# A nanobody against an HTH LytTR-type domain-containing protein from Mogibacterium

Target sequence: MEKDGNGSKDVIPIITKERYCKIKVDEIEFIEQIESMLHIMTIEHQEYIFRGKIEDIVPIISGKSFYRVMKKLVVNFDNVQNMGKSTMNFVSGITYGIGRNNFLKARRAYKNYLYGYPPFLGREERHGSNVAETFEYQGREEDMEEE

Starting nanobody, numbered sequentially along the chain: DVQLVESGGGLVQAGGSLRVSCAASGRSFDDYNFGWFRQAPGKEREFVAAIKSRSNATYYADSVKGRFTISRDSAKNTVYLQMNSLKPEDTAVYYCAAVNAYVDSYYNRDDDYDYWGQGTQVTVSS

In silico complex, binder last:
């Protein structure tokens, strides 16, 4: 029996008309949103492709080693072996190229992760569509911050 | 469907460079993931490199990483394999392969690729 506290038992279930399977969260290298499809690459060299949005899986991967590089790309720092000149190099041998500004932010986040700080799953800037989600954190609203 | 034709093979000295090309004809070049495989005489076909559609991810076999670069040019419907620092053990027939980018696959397994070219010979002399 596996427990959520260990992290190794968390899964992303894939339940479609064509298949039922699961992706072990700790085996994920990166997650791409390409159009209406999620593309999830694993350390076993397998890519899983199914309809969905990154936001649908955020609750499952939140609080773990995942870092959001850009709106449509999330990486699992546990499976990043190193950072290259403008690339993330995954343990499977995959090389993922990143634009200059996103790379600098990712490299800083990766350094902090190596020092034991959890990576930031969301982008730093959130626009109006996410304001309600910001307020859901506390069991109390900010105008009632005196707990 | 897609049809694949490799070109650019030839004879090259060890330490040299060569670029092979894979021309894809048919519709929707950007809907396919592409891979390069190679087969030396008497050996099984082996994975070399792969490139994902609409992504910056590239994949390399350990034996070629750092020496080979896969790229694609959607305007020319062509996939390239730039091979540098060539060694005699790189001698093989190089095959281009393609698979639908929206189907689950192992990028390094030849059985997962549905479309194949005829191959181009690369010979690296000592």
């Amino acid at each position: 029996m596996e427990k959520d506290g260990n992290g190794s038992k968390d899964v992303i279930p894939i339940i479609t008309k064509e298949r039922y399977c699961k992706i072990k969260v700790d085996e994920i290298e990166f997650i791409e949103q390409i159009e209406s499809m999620l593309h999830i690459m694993t350390i076993e060299h397998q890519e899983y492709i199914f309809r969905g949005k990154i936001e649908d899986i955020v609750p499952i991967i939140s609080g773990k080693s995942f870092y959001r590089v850009m709106k449509k790309l999330v990486v699992n720092f546990d499976n990043v072996q190193n950072m290259g000149k403008s690339t993330m190099n995954f343990v499977s041998g995959i090389t993922y190229g990143i634009g200059r500004n996103n790379f600098l932010k990712a490299r800083r986040a990766y350094k902090n992760y190596l020092y034991g700080y959890p990576p930031f799953l969301g982008r730093e800037e959130r626009h109006g569509s996410n304001v309600a989600e910001t307020f859901e954190y506390q069991g109390r609203e900010e105008d009632m911050e005196e707990e | 469907d897609v049809q694949l034709v490799e070109s650019g093979g030839g004879l090259v000295q060890a330490g040299g460079s060569l670029r092979v090309s894979c021309a894809a004809s048919g519709r929707s070049f950007d809907d396919y993931n592409f891979g390069w495989f190679r087969q030396a005489p008497g050996k099984e076909r082996e994975f070399v490199a792969a490139i994902k559609s609409r992504s910056n991810a590239t994949y390399y076999a350990d034996s070629v990483k750092g020496r080979f670069t896969i790229s694609r040019d959607s305007a020319k419907n062509t996939v390239y394999l730039q091979m540098n620092s060539l060694k005699p053990e790189d001698t093989a027939v190089y095959y281009c392969a393609a698979v639908n980018a929206y189907v689950d696959s192992y990028y390094n397994r030849d059985d997962d690729y549905d479309y194949w070219g005829q191959g181009t010979q690369v010979t690296v002399s000592s």

All structures and outcomes here come from computation, and no affinity has been measured.

## The CDR3 loop

Q: What does D to Q at position 104 of the binder do?

A: Computed binding stays about level. D104 forms a salt bridge with the target's R19, packs against Y48 and hydrogen-bonds to the I49 backbone. Q104 only rests against these residues, so the charge appears dispensable. The starting nanobody remains the best design so far.

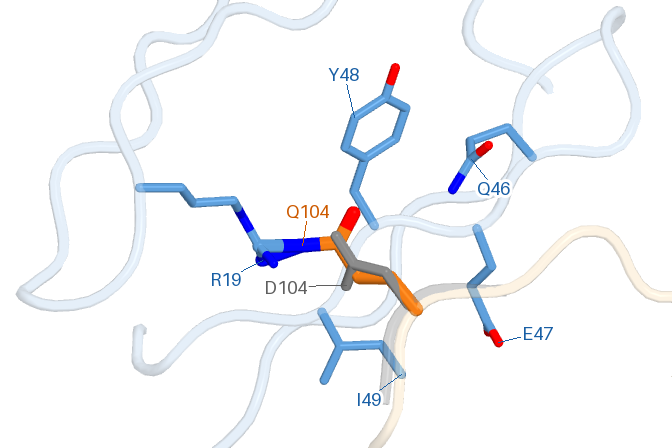
D to Q at position 104 near the target's R19, Y48 and I49, with the old side chain gray, the new one orange and target residues blue. Each close-up shows one of several predicted models, with close polar atoms joined by dashes; only those that persist from model to model count as bonds in the text.

Q: What about D to L at position 104?

A: Predicted affinity falls sharply. The mutant cannot be placed on the target with confidence. Since glutamine is tolerated, the likely trouble is a branched, nonpolar side chain beside the target's charged R19 and the I49 backbone.

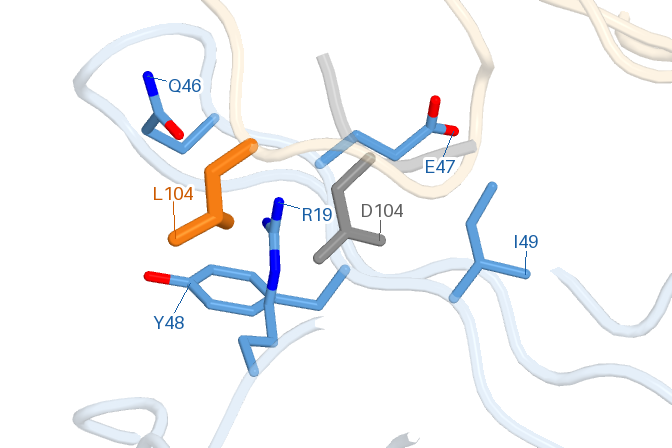
D to L at position 104, with the target's R19, Y48 and I49.

Q: How does Y to D at position 102 fare?

A: It ranks about the same and is not kept. The binder's Y102 lies against the target's M37 and H39, while D102 only grazes H39 and I49. The ring's packing seems to contribute little.

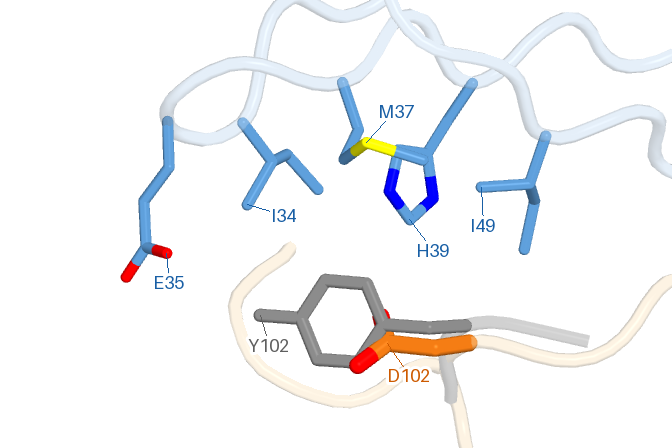
Y to D at position 102, near the target's M37, H39 and I49.

## CDR2 and the target's E32

Q: What happens with S to D at position 55?

A: The modelled interaction gets much weaker. The binder's S55 hydrogen-bonds to the target's E32, and the mutant has no reliable binding arrangement. Aspartate probably replaces a small hydrogen-bond donor with a charge that repels the glutamate.

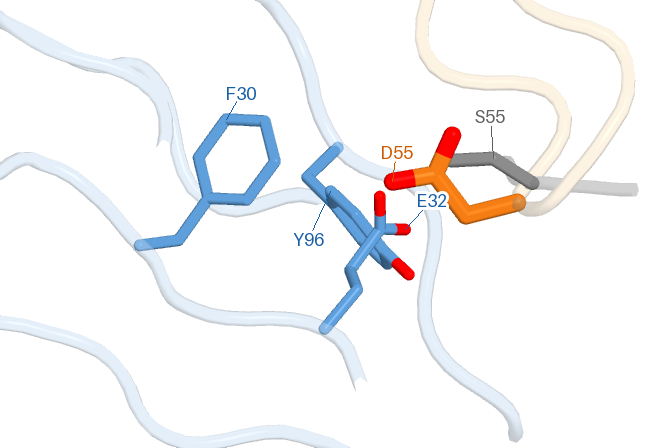
S to D at position 55, laid onto the earlier design's pose, with the target's F30, E32 and Y96.

Q: And K to H at position 52?

A: Computed binding goes down steeply. The binder's K52 makes salt bridges with the target's E32 and E47 and a hydrogen bond to H39. With H52, the complex is no longer predicted with confidence. Histidine is shorter and mostly uncharged, so it probably cannot span these acids.

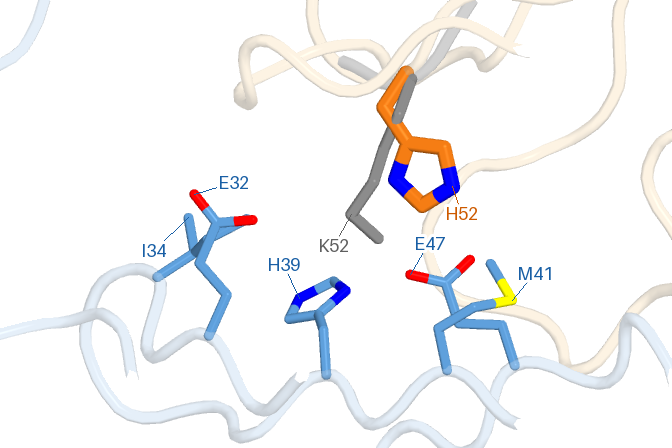
K to H at position 52, among the target's E32, H39 and E47.

## CDR3 near the target's H39 and I49

Q: What follows from A to G at position 101?

A: The mutant ranks lower. The binder's A101 just brushes the target's H39 and I49, and G101 is similarly peripheral, also skimming E47. Elsewhere, the binder's R54 loses its packing on the target's I34. Glycine may loosen the loop, though the local contacts explain little.

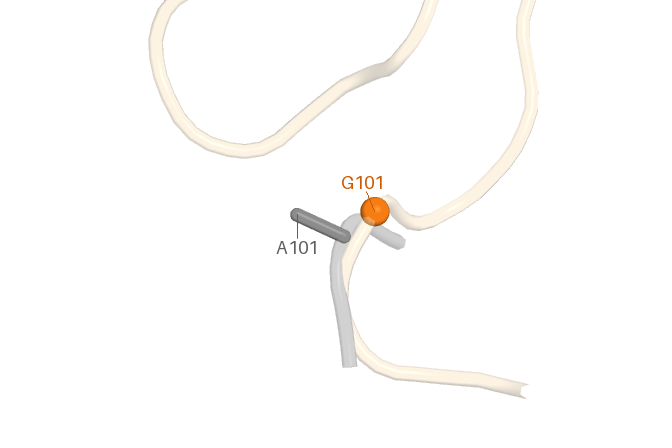
A to G at position 101, with no target residue close enough to be drawn.

Q: What does A to K at position 101 do?

A: This change is expected to hurt badly. Alanine's light contacts give way to a complex whose arrangement is uncertain. A long, charged side chain may not fit the space that a methyl group occupies.

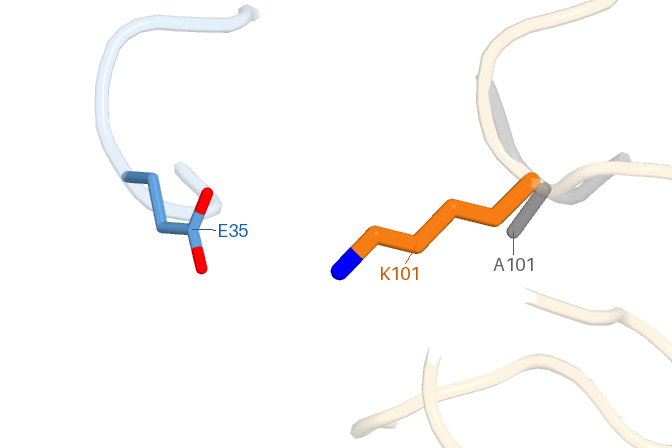
A to K at position 101, with the target's E35.

Q: How about A to W at position 101?

A: Predicted affinity drops far below that of the best design so far, and again no trustworthy placement emerges. With glycine, lysine and tryptophan all ranking below it, alanine seems to help shape the loop without crowding it.

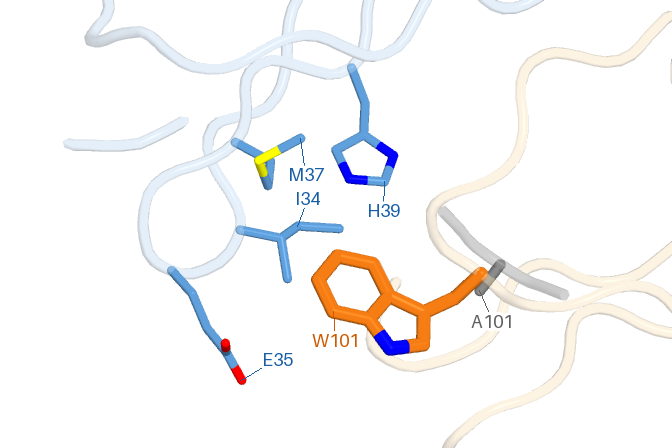
A to W at position 101, near the target's I34, E35, M37 and H39.

## CDR2 along the target's Y96 and G97

Q: What is the effect of N to D at position 56?

A: The modelled interaction gets weaker. The binder's N56 packs against the target's Y96 and G97, and hydrogen-bonds to the G97 backbone through both its main chain and its side chain. D56 keeps only the packing on G97. The negative charge may disturb this backbone pairing. The starting nanobody is still the best design so far.

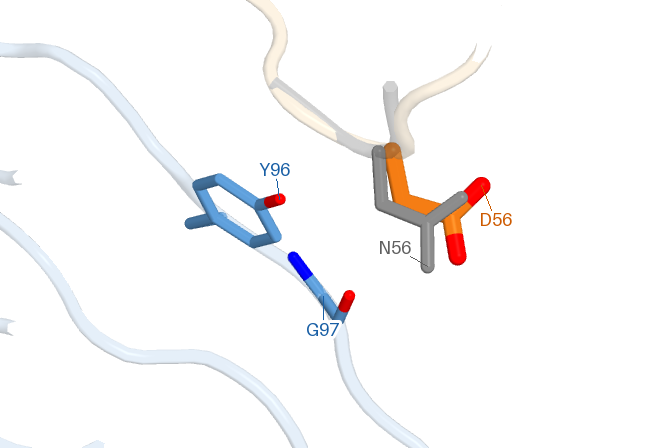
N to D at position 56, beside the target's Y96 and G97.

## CDR3 along the target's E44 to E47

Q: What does Y to R at position 106 bring?

A: Computed binding goes up. The binder's Y106 lies across the target's E44, H45 and Q46, with a hydrogen bond to Q46. R106 gives up that bond but still packs on H45 and Q46, and forms a salt bridge with E44. The binder's S105 also gains a backbone hydrogen bond to the target's Q46. A positive charge plausibly suits this acidic stretch, and the mutant becomes the best design so far.

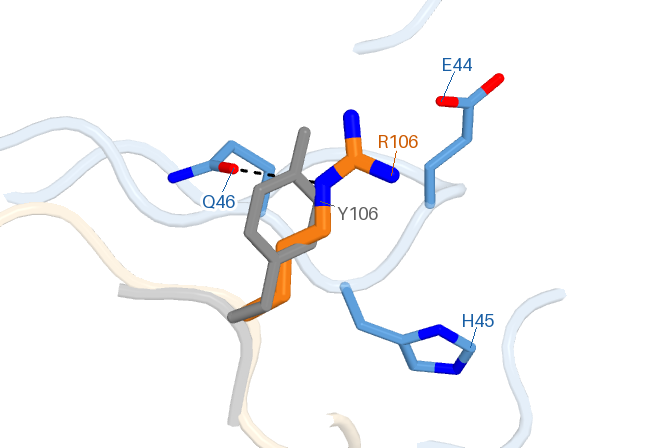
Y to R at position 106, with the target's E44, H45 and Q46.

Q: What comes of Y to W at position 107?

A: The modelled interaction gets stronger. Like Y107, W107 packs on the target's M41 and pairs with the H45 backbone. It adds packing against the target's E47 and I94 and a hydrogen bond to E47, while the binder's K52 settles against the target's E32. The larger ring probably fills the site better while offering its NH to the glutamate. W107 is carried forward with R106.

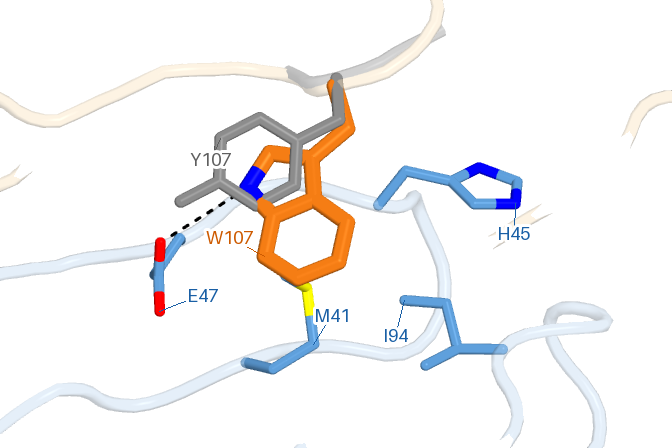
Y to W at position 107, among the target's M41, H45, E47 and I94.

## CDR2 along the target's T95 to G97

Q: How does T to I at position 58 turn out?

A: Predicted affinity rises. Either residue makes the same main-chain hydrogen bond with the target's T95, and the only gain is elsewhere, where the binder's R106 packs on the target's Q46. The contacts do not clearly explain the result, though isoleucine may steady the binder's strand. I58 joins R106 and W107 in the best design so far.

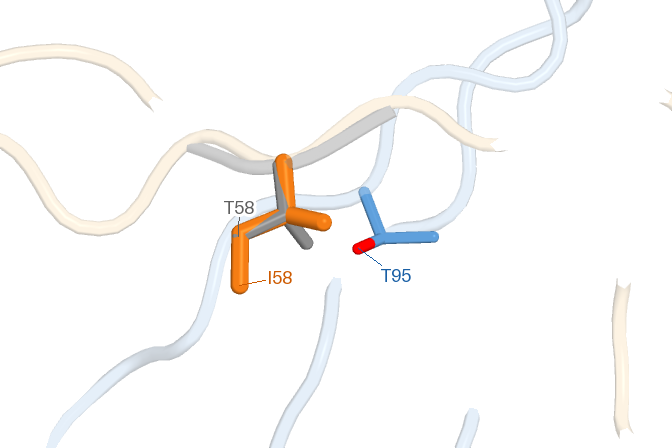
T to I at position 58, beside the target's T95.

Q: What about N to R at position 56?

A: Computed binding is essentially unchanged, so N56 stays. R56 loses the side-chain hydrogen bond to the target's G97 but retains the backbone pairing and the packing on Y96 and G97. Aspartate lost the pairing and the Y96 contact, which suggests these matter more than the side-chain bond.

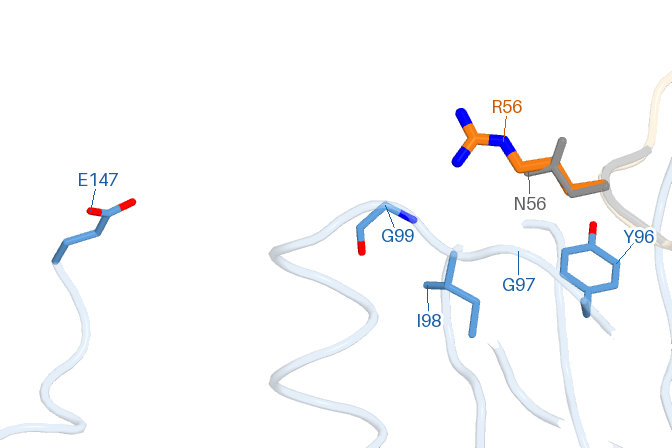
N to R at position 56, near the target's Y96, G97 and I98.

## CDR3 beside the target's M37, H39 and E47

Q: What does Y to D at position 102 do in the current design?

A: Once more, predicted affinity holds steady. The binder's Y102 packs on the target's M37 and H39, whereas D102 makes only glancing contact with I49. The ring again looks optional, but the change is not adopted.

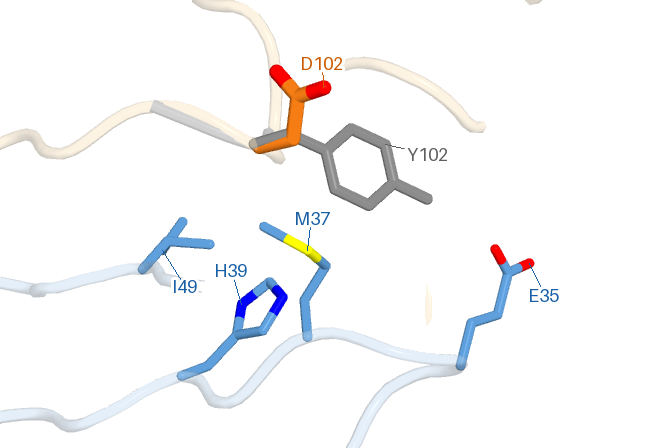
Y to D at position 102, with the target's M37, H39 and I49.

Q: And Y to F at position 102?

A: The mutant ranks level with the best design so far, so Y102 remains. F102 stays against the target's H39 but leaves M37, and the binder's R106 loses its packing on the target's Q46. The tyrosine hydroxyl appears to matter little.

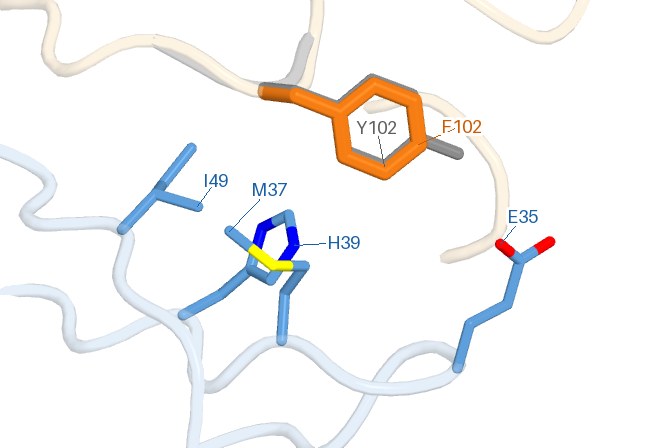
Y to F at position 102, near the target's M37 and H39.

Q: What results from S to K at position 105?

A: The modelled interaction is about as strong as before, and S105 is retained. K105 preserves the backbone hydrogen bonds to the target's Q46 and E47 and adds a salt bridge with E47. However, the binder's R106 loses its hydrogen bond to the target's E44 backbone and its packing on H45. Gain and loss may cancel.

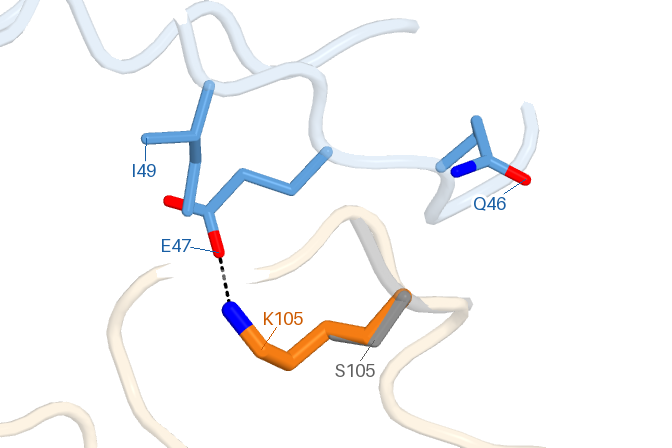
S to K at position 105, with the target's Q46, E47 and I49.

## CDR2 between the target's E32 and Y96

Q: What does S to L at position 55 do?

A: Computed binding goes down a long way. L55 trades serine's hydrogen bond to the target's E32 for packing against E32 and Y96. The binder's K52 loses its packing on the target's H39, and the binder's N56 loses its Y96 contact and its side-chain bond to G97. Together with the aspartate result, this suggests the site needs a small hydrogen-bond donor.

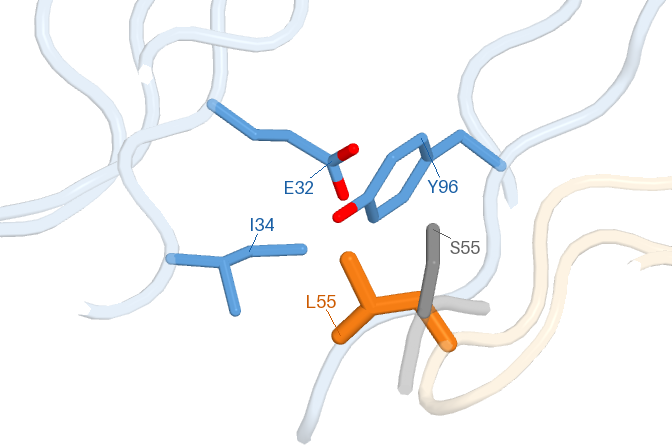
S to L at position 55, among the target's E32, I34 and Y96.

## What this target wants from a binder

The best design overall carries T to I at position 58, Y to R at position 106 and Y to W at position 107. It ranks far higher than the starting nanobody, and its interface is predicted with confidence.

Final sequence: DVQLVESGGGLVQAGGSLRVSCAASGRSFDDYNFGWFRQAPGKEREFVAAIKSRSNAIYYADSVKGRFTISRDSAKNTVYLQMNSLKPEDTAVYYCAAVNAYVDSRWNRDDDYDYWGQGTQVTVSS

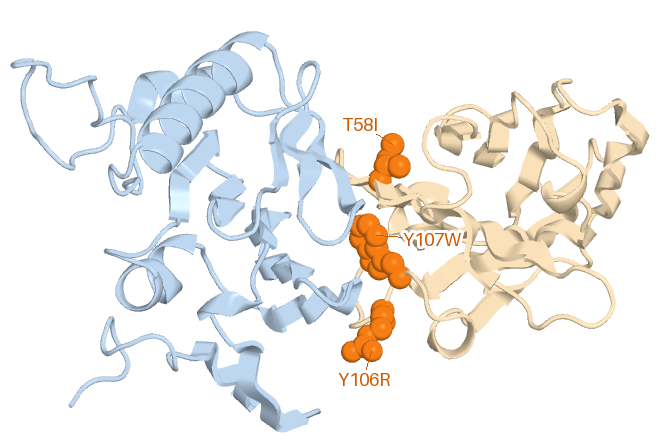
The whole final complex, with the target pale blue, the binder pale orange and the side chains that differ from the start as orange spheres.

The predictions favor a binder that pairs its backbone with two stretches of the target: binder positions 56 and 58 with the target's G97 and T95, and binder positions 105 and 107 with the target's H45 to E47. Along these stretches they favor asparagine or arginine at 56, isoleucine at 58, arginine at 106, and tryptophan at 107 against the target's M41, E47 and I94. In the final model, the binder's R106 hydrogen-bonds to the target's E44 backbone, so its benefit may not depend on a salt bridge.

For the target's acidic E32 and E47, the predictions favor a long, positive lysine at binder position 52, with a small, polar serine at 55 donating a hydrogen bond to E32. They also favor alanine at 101 and a polar side chain at 104, while 102 and 105 tolerate the changes tried.

Changes expected to hurt are aspartate at 55 or 56, leucine at 55 or 104, histidine at 52, and glycine or a large side chain at 101.